A glutamate on a strand of this YacL family protein from Pasteurella skyensis sits beside an aspartate and a hydrophobic patch. In the starting design, four residues of one antibody loop hydrogen-bond to it.

Target: MEYQFTRTALGMIAKCSMEHEAFAYWINNELEGTSDLTLILNKVAECKKVYPSPFEWSLKGKEYSLYIENDEVTVKANNLAATNIEKEQLEEGFDFYTQESFAICGIDDFEQFLLAYQSF

Starting antibody Fv: VH: EVQLVESGGDLVKPGGSLKLSCAASRFPLRIYQMSWVRQTPDKRLEWVATISLLGSSTYYPDSVKGRFTISRDNAKNTLYLQMSSLRSEDTAMYYCARDEFFLMDYWGQGTSVTVSS VL: DVVMTQTPLSLPVSLGDQASISCRSSQSLLNYNGKNLLHWYLQKPGQSPKVLMYKASNRFSGVSDRFSGSGSGTDFTLKISRVEAEDLGVYFCSQYYTNPITFGAGTKLELK

Predicted complex (target, then binder):
């Protein structure tokens, strides 16, 4: 997962590579300060601690929700309509719709992303 | 509506191999964990394999570990189960299931595997 | 492995009856977050299994409120307040607390 941070007058802006754009949209628009970031980093640590027990946790946002499920982390747009998206994805290919509405990475890549965001 | 269609079930001899396929339609396979579950002739359900969204993790019970391999081709919207060293106790109806973190919320109609001398 | 014991294995009923199906695990299914890692499935005659309840007490989307799940730790119950013909079939509980995922042997709900 590749990403870049830019500090602006209104705050930090993250950009992610094409496959991971939804992570950038999520972190830019859904985090409510350092308390959310600390909560999420603690959940990443908890996930690793309880291994090999199954771990699942989610944080619902206004437009995007975060899911930690074992060693994989996903961001999903909350308005992902199953019927329309399923038909369109099958006819036109998945990557068209998943770039803005869905992203996934390994939990270690996600932790690195968060730590980089935190330290920037 | 969501569809899962299994294929590749057959009659094989002990020690033989089969590859099962599961074609998904009307939903993108890549956004779901996927599982295989079998129903034995006595109607018991037995979990067989699970593959994570990225395929970074695969999970098996000891009864099939080392003999079965779950895989996915997200570009083809297809799930696979490669079975080898088949035994009579592997005789079952094999279901492909869409999986919300070990909640199998949609199951295919199954493909029948019979392992007999 | 976690053994899931369902009782009864067969439950004859008349339409309109209440029904109660038990599922007991050989170890606690209560995870670190206080959630019970147990699901219920229904397999109607000639059909594949379908999800009914998740995490012991939550109805899956579209499931009638005649169904309720209860219990914690090792003892779980599925109740049907008024049995209808569409409820007939085999009920399975499953656990995912630990690998391997295991199912109960099923409870067949059938007409007297």
């Amino acid at each position: 997962m590749e990403y870049q941070f830019t500090r602006t007058a209104l705050g930090m802006i993250a950009k992610c590579s094409m496959e991971h754009e939804a992570f950038a949209y999520w972190i830019n628009n859904e985090l409510e300060g350092t308390s959310d970031l600390t909560l999420i980093l603690n959940k990443v640590a908890e996930c690793k601690k309880v291994y090999p027990s199954p771990f699942e946790w989610s944080l619902k946002g206004k437009e995007y929700s975060l899911y930690i499920e074992n060693d994989e982390v996903t961001v999903k747009a909350n308005n992902l309509a199953a019927t329309n998206i399923e038909k369109e994805q099958l006819e036109e290919g998945f990557d068209f719709y998943t770039q803005e509405s869905f992203a996934i990475c390994g939990i270690d890549d996600f932790e690195q992303f968060l730590l980089a965001y935190q330290s920037f | 509506e969501v569809q899962l269609v299994e294929s590749g079930g057959d009659l094989v001899k002990p020690g033989g191999s089969l590859k099962l396929s599961c074609a998904a339609s009307r939903f993108p396979l890549r956004i779901y964990q996927m599982s295989w579950v079998r129903q034995t002739p006595d109607k018991r359900l037995e979990w067989v394999a699970t593959i994570s969204l990225l395929g970074s993790s695969t999970y098996y019970p000891d009864s099939v570990k080392g003999r079965f391999t779950i895989s996915r081709d997200n570009a083809k919207n297809t799930l696979y189960l490669q079975m080898s060293s088949l035994r009579s106790e592997d005789t079952a109806m094999y279901y492909c299931a869409r999986d919300e973190f070990f909640l199998m919320d949609y199951w295919g109609q199954g493909t029948s595997v019979t392992v007999s001398s | 492995d976690v053994v899931m014991t369902q009782t009864p294995l067969s439950l004859p009923v008349s339409l309109g009856d209440q029904a109660s199906i038990s599922c007991r695990s050989s170890q606690s299914l209560l995870n670190y977050n206080g959630k019970n890692l147990l699901h219920w499935y229904l397999q109607k005659p000639g059909q594949s299994p379908k999800v009914l309840m998740y995490k012991a007490s939550n109805r899956f989307s579209g499931v009638s409120d005649r169904f309720s799940g209860s219990g914690s730790g090792t003892d779980f119950t599925l109740k049907i307040s008024r049995v209808e013909a569409e409820d007939l079939g085999v009920y399975f509980c499953s656990q995912y607390y630990t690998n391997p995922i295991t199912f109960g042997a099923g409870t067949k709900l059938e007409l007297k």

All structures and binding effects here are computed, not measured, and may be mistaken. Numbering is sequential along each chain. HC and LC mark the antibody's heavy and light chains; unmarked residues, like that glutamate, Glu72, are the target's. Each step modifies the running best, and only improvements carry forward.

Is HC Leu53→Phe/LC Tyr32→Arg worth making? HC Leu53, in CDR-H2, bonds to Glu72 through backbone and rests on Phe102 and Ile104; LC Tyr32, in CDR-L1, lies against Glu46 and Phe55. Probably not: predicted binding falls sharply, and no reliable pose emerges. The new ring may be too bulky, though neither replacement is tested alone.

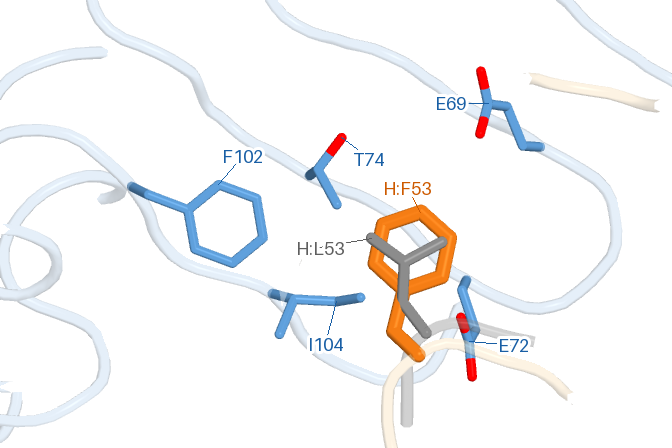
HC Leu53→Phe overlaid on the earlier pose near Glu72, Phe102 and Ile104, with old side chains gray, new ones orange and target residues blue. These views use one predicted model apiece and draw its polar contacts as dashes; the discussion ignores those that don't recur across predictions.

How does HC Pro28→Leu/HC Ser56→Lys compare with the running best? The CDR-H1 proline grazes Gln89, and the serine hydrogen-bonds to Asp71 and Glu72. Modelled binding is comparable. The leucine brushes Ile85, Phe94 and Thr98, while the lysine only skims Glu72, suggesting the serine's bonds are dispensable.

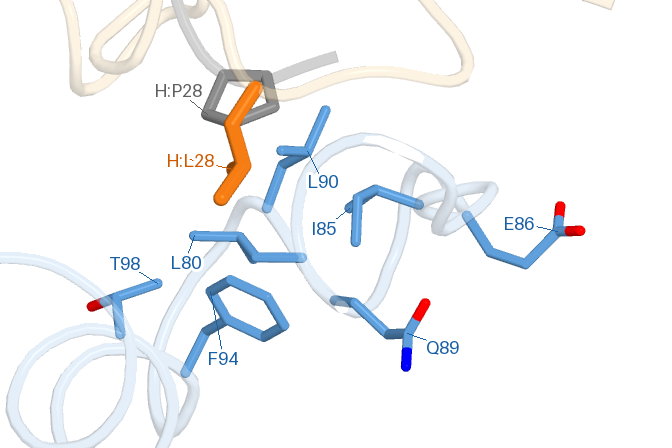
HC Pro28→Leu near Ile85, Gln89, Phe94 and Thr98.

Is HC Phe27→Ile/HC Leu54→Phe/LC Asn33→Arg a good idea? HC Phe27 has no stable contact, HC Leu54 meets Glu72, Ile104 and Cys105, and LC Asn33 grazes Lys43, Glu46 and Glu56. Predicted affinity plunges, leaving no trustworthy pose. A rigid ring may fit poorly beside Glu72, but any of the three could be responsible.

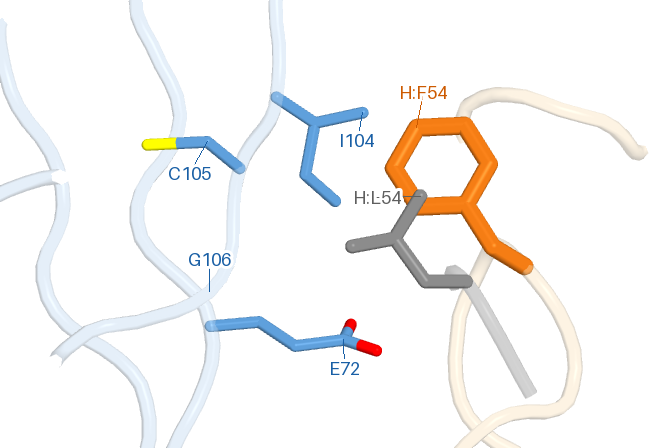
HC Leu54→Phe overlaid on the earlier pose near Glu72, Ile104 and Cys105.

Does HC Ser52→Asp/HC Phe101→Lys/LC Tyr96→Glu favour binding? The serine hydrogen-bonds to Glu72 and the tyrosine to Glu56; the phenylalanine, in CDR-H3, covers Pro54, Phe55, Glu56, Glu69 and Asn70. The prediction strongly disfavours it, with no dependable pose. Two new carboxylates facing target glutamates plausibly cause repulsion.

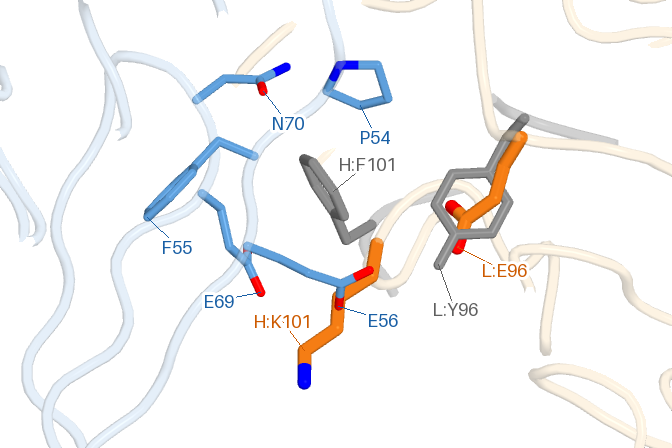
HC Phe101→Lys and LC Tyr96→Glu overlaid on the earlier pose near Pro54, Glu56 and Glu69.

Which way does binding move with HC Gln33→Trp/HC Ser52→Asn/HC Phe101→Arg? The glutamine has no regular partner, the serine bonds to Glu72, and the phenylalanine spans Pro54 to Glu56, plus Glu69 and Asn70. Upward, the prediction says, making this the running best.

The pose shifts. HC Trp33 lies on Glu69 and Asn70 and bonds to Glu72, while HC Asn52 bonds to both Asp71 and Glu72. HC Arg101 forms a salt bridge with Glu56, hydrogen-bonds to Ser58 and rests against Tyr67. Hydrogen-bond donors and positive charge likely suit this acidic surface, though the three share the credit.

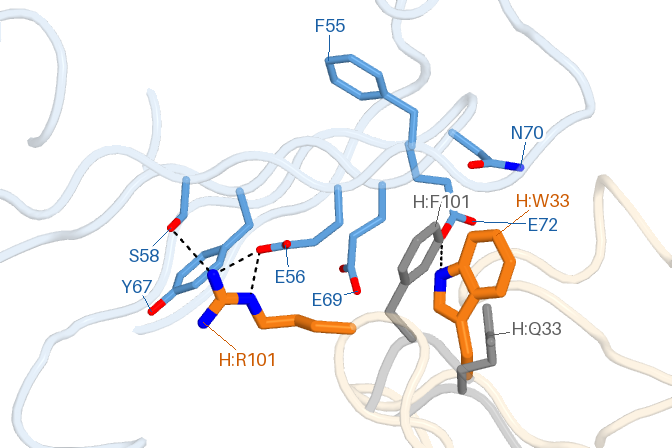
HC Phe101→Arg and HC Gln33→Trp with Glu56, Ser58, Tyr67, Glu69 and Glu72.

Is binding increased, decreased or unchanged by HC Phe27→Trp/LC Tyr32→Arg/LC Asn33→Leu? The phenylalanine brushes Leu90 and Phe94, the tyrosine meets Glu46 and Phe55, and the asparagine bonds to Lys43. It is predicted to decrease greatly, and the pose becomes uncertain. Leucine cannot make that side-chain bond, which may contribute.

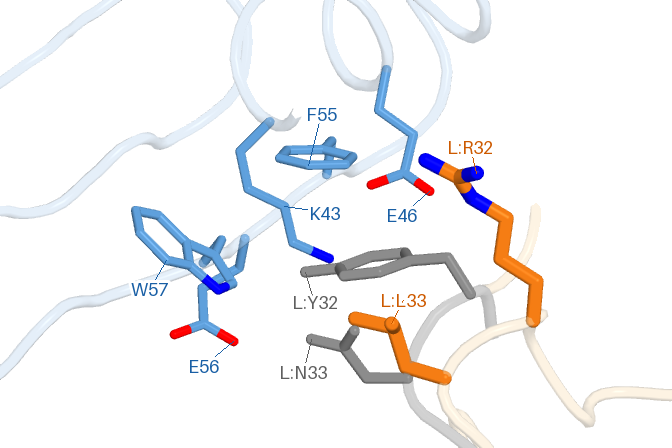
LC Tyr32→Arg and LC Asn33→Leu overlaid on the earlier pose near Lys43, Glu46 and Phe55.

Would HC Arg30→Phe/HC Leu53→Ile/LC Asn99→Tyr pay off? The arginine now only skims Asp95 and Phe102, the leucine meets Glu72 and Ile104, and the CDR-L3 asparagine grazes Pro52 and Pro54. Probably: a gain is predicted, and all three carry forward. HC Ile53 keeps the backbone bond to Glu72 and the Ile104 contact, while HC Phe30 finds no lasting partner here. LC Tyr99 settles on Pro54, a favourable ring-on-proline pairing that may explain part of the gain.

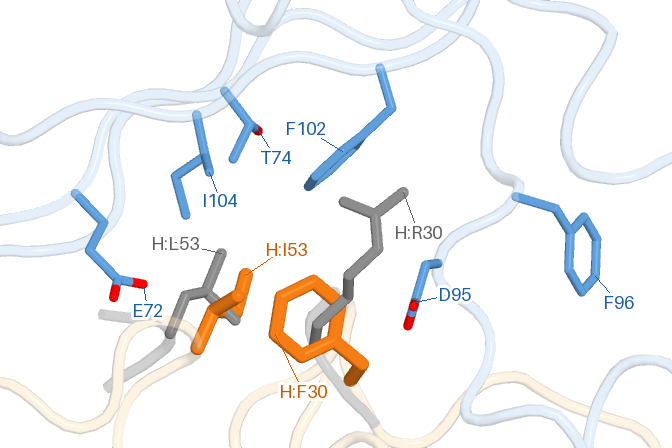
HC Leu53→Ile and HC Arg30→Phe near Glu72, Asp95, Phe102 and Ile104.

How does the antibody fare after HC Ile53→Asn/HC Ser56→Asn/HC Arg101→Asn? The isoleucine meets Glu72 and Ile104, the serine now just brushes Asp71 and Glu72, and the arginine engages Glu56, Ser58, Tyr67 and Glu69. It is predicted to bind worse. The first two positions largely keep their contacts, but HC Asn101 bonds only to Glu69. Losing the Glu56 salt bridge is a likely cost.

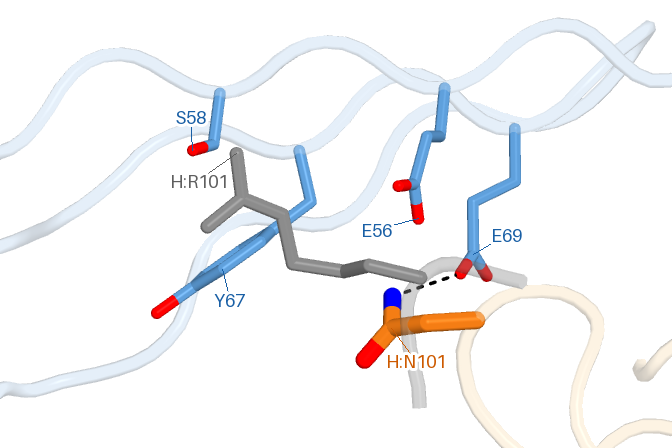
HC Arg101→Asn with Glu56, Ser58, Tyr67 and Glu69.

Good idea or bad: HC Leu29→Phe/HC Leu54→Arg? The first leucine has no consistent contact; the second bonds to Glu72 through backbone and leans on it and Ile104. Good, by prediction: affinity rises, and this becomes the running best. HC Arg54 keeps those contacts, reaches Cys105 and adds a salt bridge to Glu72. Its long stem can cover the hydrophobic patch while its tip pairs with the acid. That probably drives the gain, although HC Phe29, still without a partner, could act indirectly.

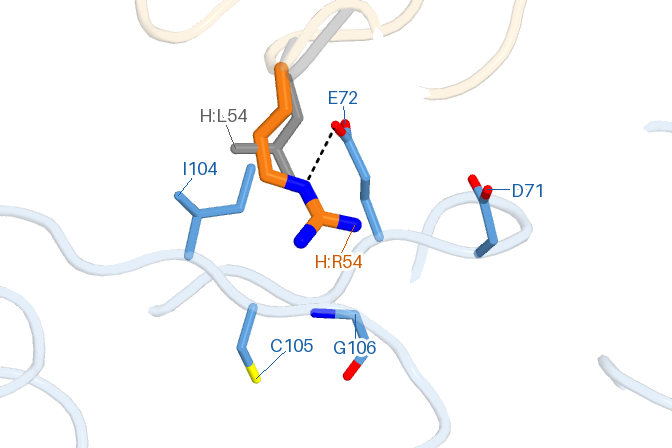
HC Leu54→Arg with Glu72, Ile104 and Cys105.

Does HC Pro28→Ile/HC Trp33→Phe/LC Ile101→Val help or hinder? The proline grazes Leu80, the tryptophan covers Glu69 and Asn70 and bonds to Glu72, and the isoleucine has no steady contact. Neither, in the model. HC Phe33 keeps the packing but loses the bond, and HC Ile28 settles against Leu80. The ring may matter more than its bond, or gains and losses may cancel.

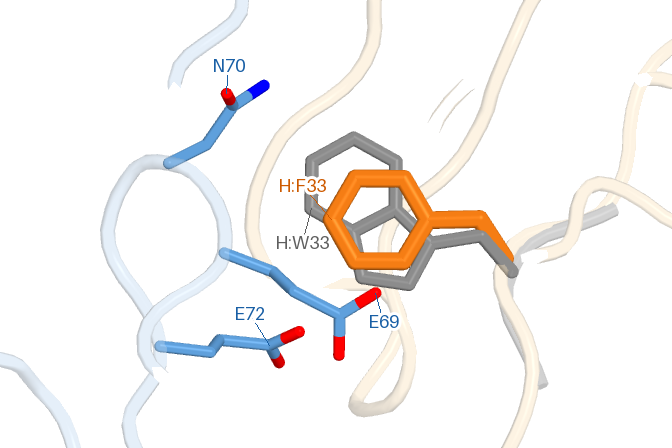
HC Trp33→Phe with Glu69, Asn70 and Glu72.

Where does HC Ile31→Leu/HC Arg101→Lys/LC Tyr96→Leu take binding? The isoleucine touches Leu80, Ala81 and Phe102, with a backbone bond to Lys76. The arginine holds Glu56, Ser58 and Tyr67, and the tyrosine now rests on Pro54. Predicted binding goes down. HC Leu31 loses Leu80, Ala81 and the Lys76 bond, and LC Leu96 hardly reaches Pro54. HC Lys101 makes neither the salt bridge nor the Ser58 bond, suggesting that arginine's shape matters beyond its charge.

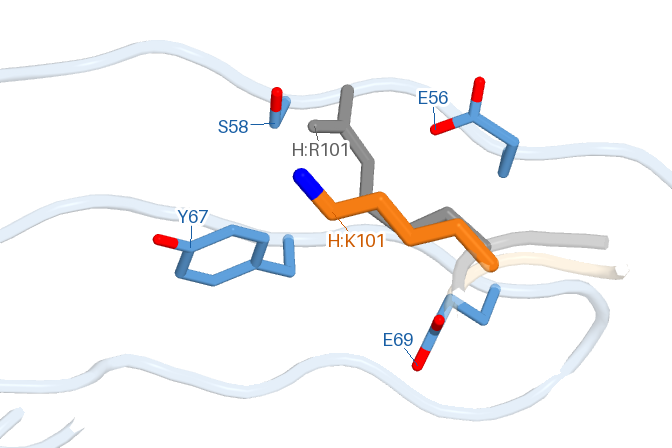
HC Arg101→Lys with Glu56, Ser58, Tyr67 and Glu69.

What is the effect of LC Tyr32→Arg/LC Tyr96→Val/LC Tyr97→Val? The first tyrosine lies on Phe55 and bonds to the Glu56 backbone, the second rests on Pro54, and the third skims Ser53 and Pro54. Expected binding is about unchanged. The arginine approaches like-charged Lys49 and both valines only graze the target, but LC Tyr99 adds contacts with Pro52 and Ser53, perhaps compensating. So this arginine need not explain the earlier steep drops.

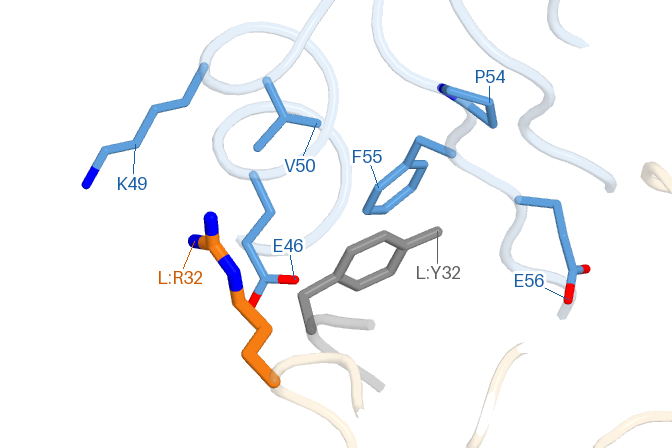
LC Tyr32→Arg near Lys49, Phe55 and Glu56.

Is HC Arg26→Asn/HC Asn52→Arg/LC Tyr96→Met worth trying? The arginine brushes Glu86, the asparagine bonds to Asp71 and Glu72, and the tyrosine sits on Pro54. Probably not: computed binding falls steeply, with no credible pose. Despite its complementary charge, arginine may be too large for HC position 52.

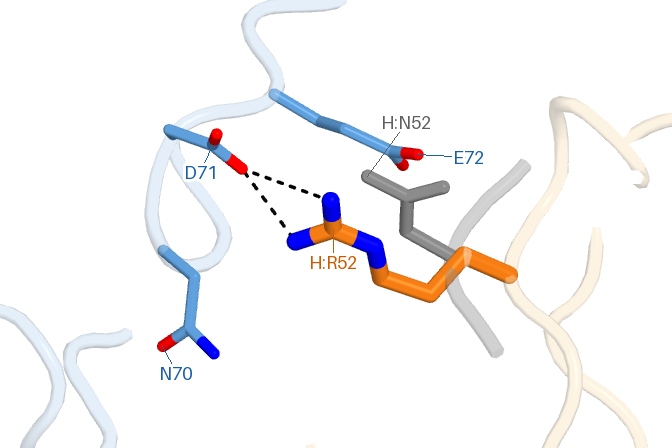
HC Asn52→Arg with Asn70, Asp71 and Glu72.

How does HC Phe30→Thr/HC Arg54→Lys/HC Phe102→Trp measure up? In the running best, HC Phe30 nestles against Phe94, Thr98 and Phe102, HC Arg54 bridges to Glu72, and HC Phe102 covers Pro54, Phe55 and Glu56. Modelled binding is weaker. The tryptophan adds Glu69, Asn70 and a bond to the Phe55 backbone, but the threonine makes only glancing contact and the lysine loses the salt bridge and Cys105. Those losses apparently outweigh the additions.

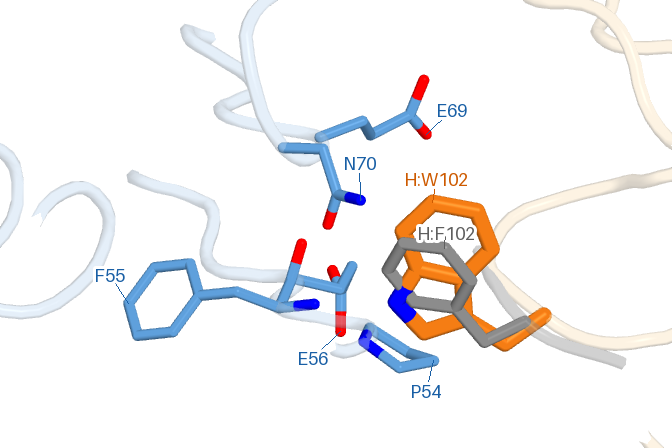
HC Phe102→Trp with Pro54, Phe55, Glu56, Glu69 and Asn70.

Is HC Ile53→Pro/LC Lys55→Arg/LC Tyr99→Ile a good move? The isoleucine touches Ile104 and bonds to Glu72 through backbone, the CDR-L2 lysine pairs with Glu56, and the tyrosine lies on Pro54. Predicted affinity drops sharply, and the pose is unreliable. Proline lacks a backbone NH and may disrupt the loop's hold on Glu72, though the other replacements could contribute.

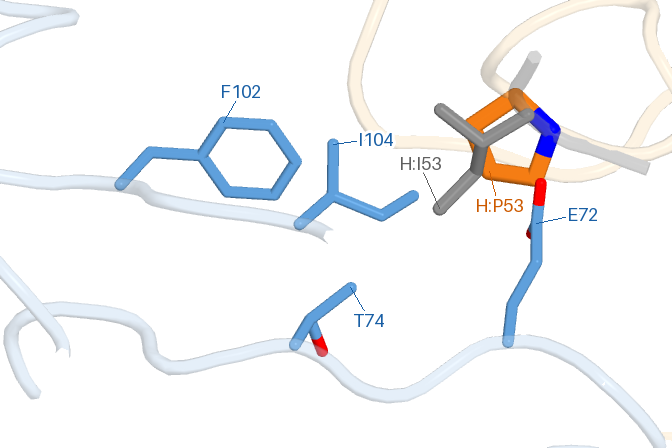
HC Ile53→Pro overlaid on the earlier pose near Glu72 and Ile104.

Does HC Trp33→Gly/HC Arg54→Gln/HC Ser57→Tyr favour or disfavour binding? The tryptophan and arginine both grip Glu72, and the serine bonds to Tyr51 and Asp71. It heavily disfavours predicted binding, and no convincing pose remains. Removing a ring and a charge while enlarging the serine probably dismantles the network around Glu72.

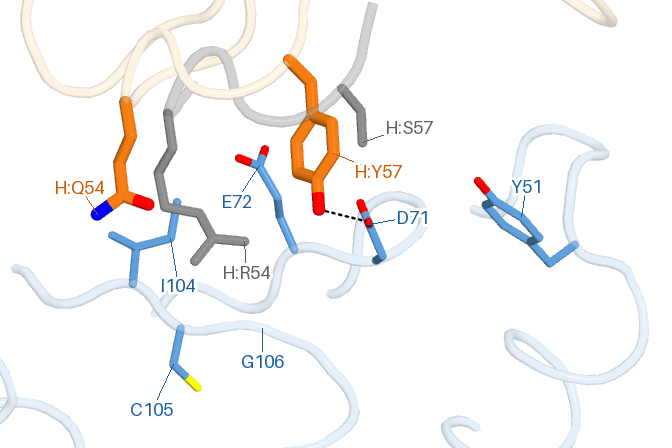
HC Arg54→Gln and HC Ser57→Tyr overlaid on the earlier pose near Tyr51, Asp71 and Glu72.

The overall best carries HC Leu29→Phe/Arg30→Phe/Gln33→Trp/Ser52→Asn/Leu53→Ile/Leu54→Arg/Phe101→Arg and LC Asn99→Tyr. It is predicted to bind far better than the start, with a confidently modelled interface.

Final sequence: VH: EVQLVESGGDLVKPGGSLKLSCAASRFPFFIYWMSWVRQTPDKRLEWVATINIRGSSTYYPDSVKGRFTISRDNAKNTLYLQMSSLRSEDTAMYYCARDERFLMDYWGQGTSVTVSS VL: DVVMTQTPLSLPVSLGDQASISCRSSQSLLNYNGKNLLHWYLQKPGQSPKVLMYKASNRFSGVSDRFSGSGSGTDFTLKISRVEAEDLGVYFCSQYYTYPITFGAGTKLELK

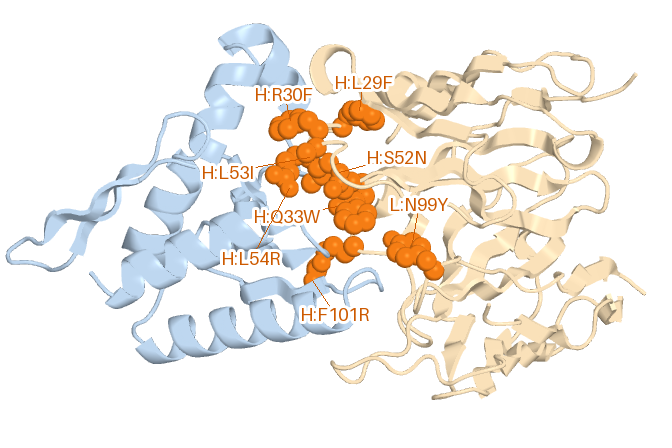
The final complex, with the target pale blue, the antibody pale orange and side chains that differ from the start as orange spheres.

The predictions favour a binder that grips two acidic sites. Around Asp71 and Glu72, that means an aromatic ring at HC 33, compact hydrogen-bonding side chains at HC 52 and 57, an aliphatic one at HC 53 and arginine at HC 54. At Glu56, it means arginine at HC 101, supported by LC Lys55. Hydrophobic contacts complete the interface: HC Phe30 and HC Ile31 against the target's Phe102, and HC Phe102 and LC Tyr99 on Pro54.

Since replacements come in groups, the cautions are inferences. The predictions argue against acids facing these glutamates, bulk at HC 52, phenylalanine at HC 53 or 54, proline at HC 53, and lysine as a stand-in for either key arginine.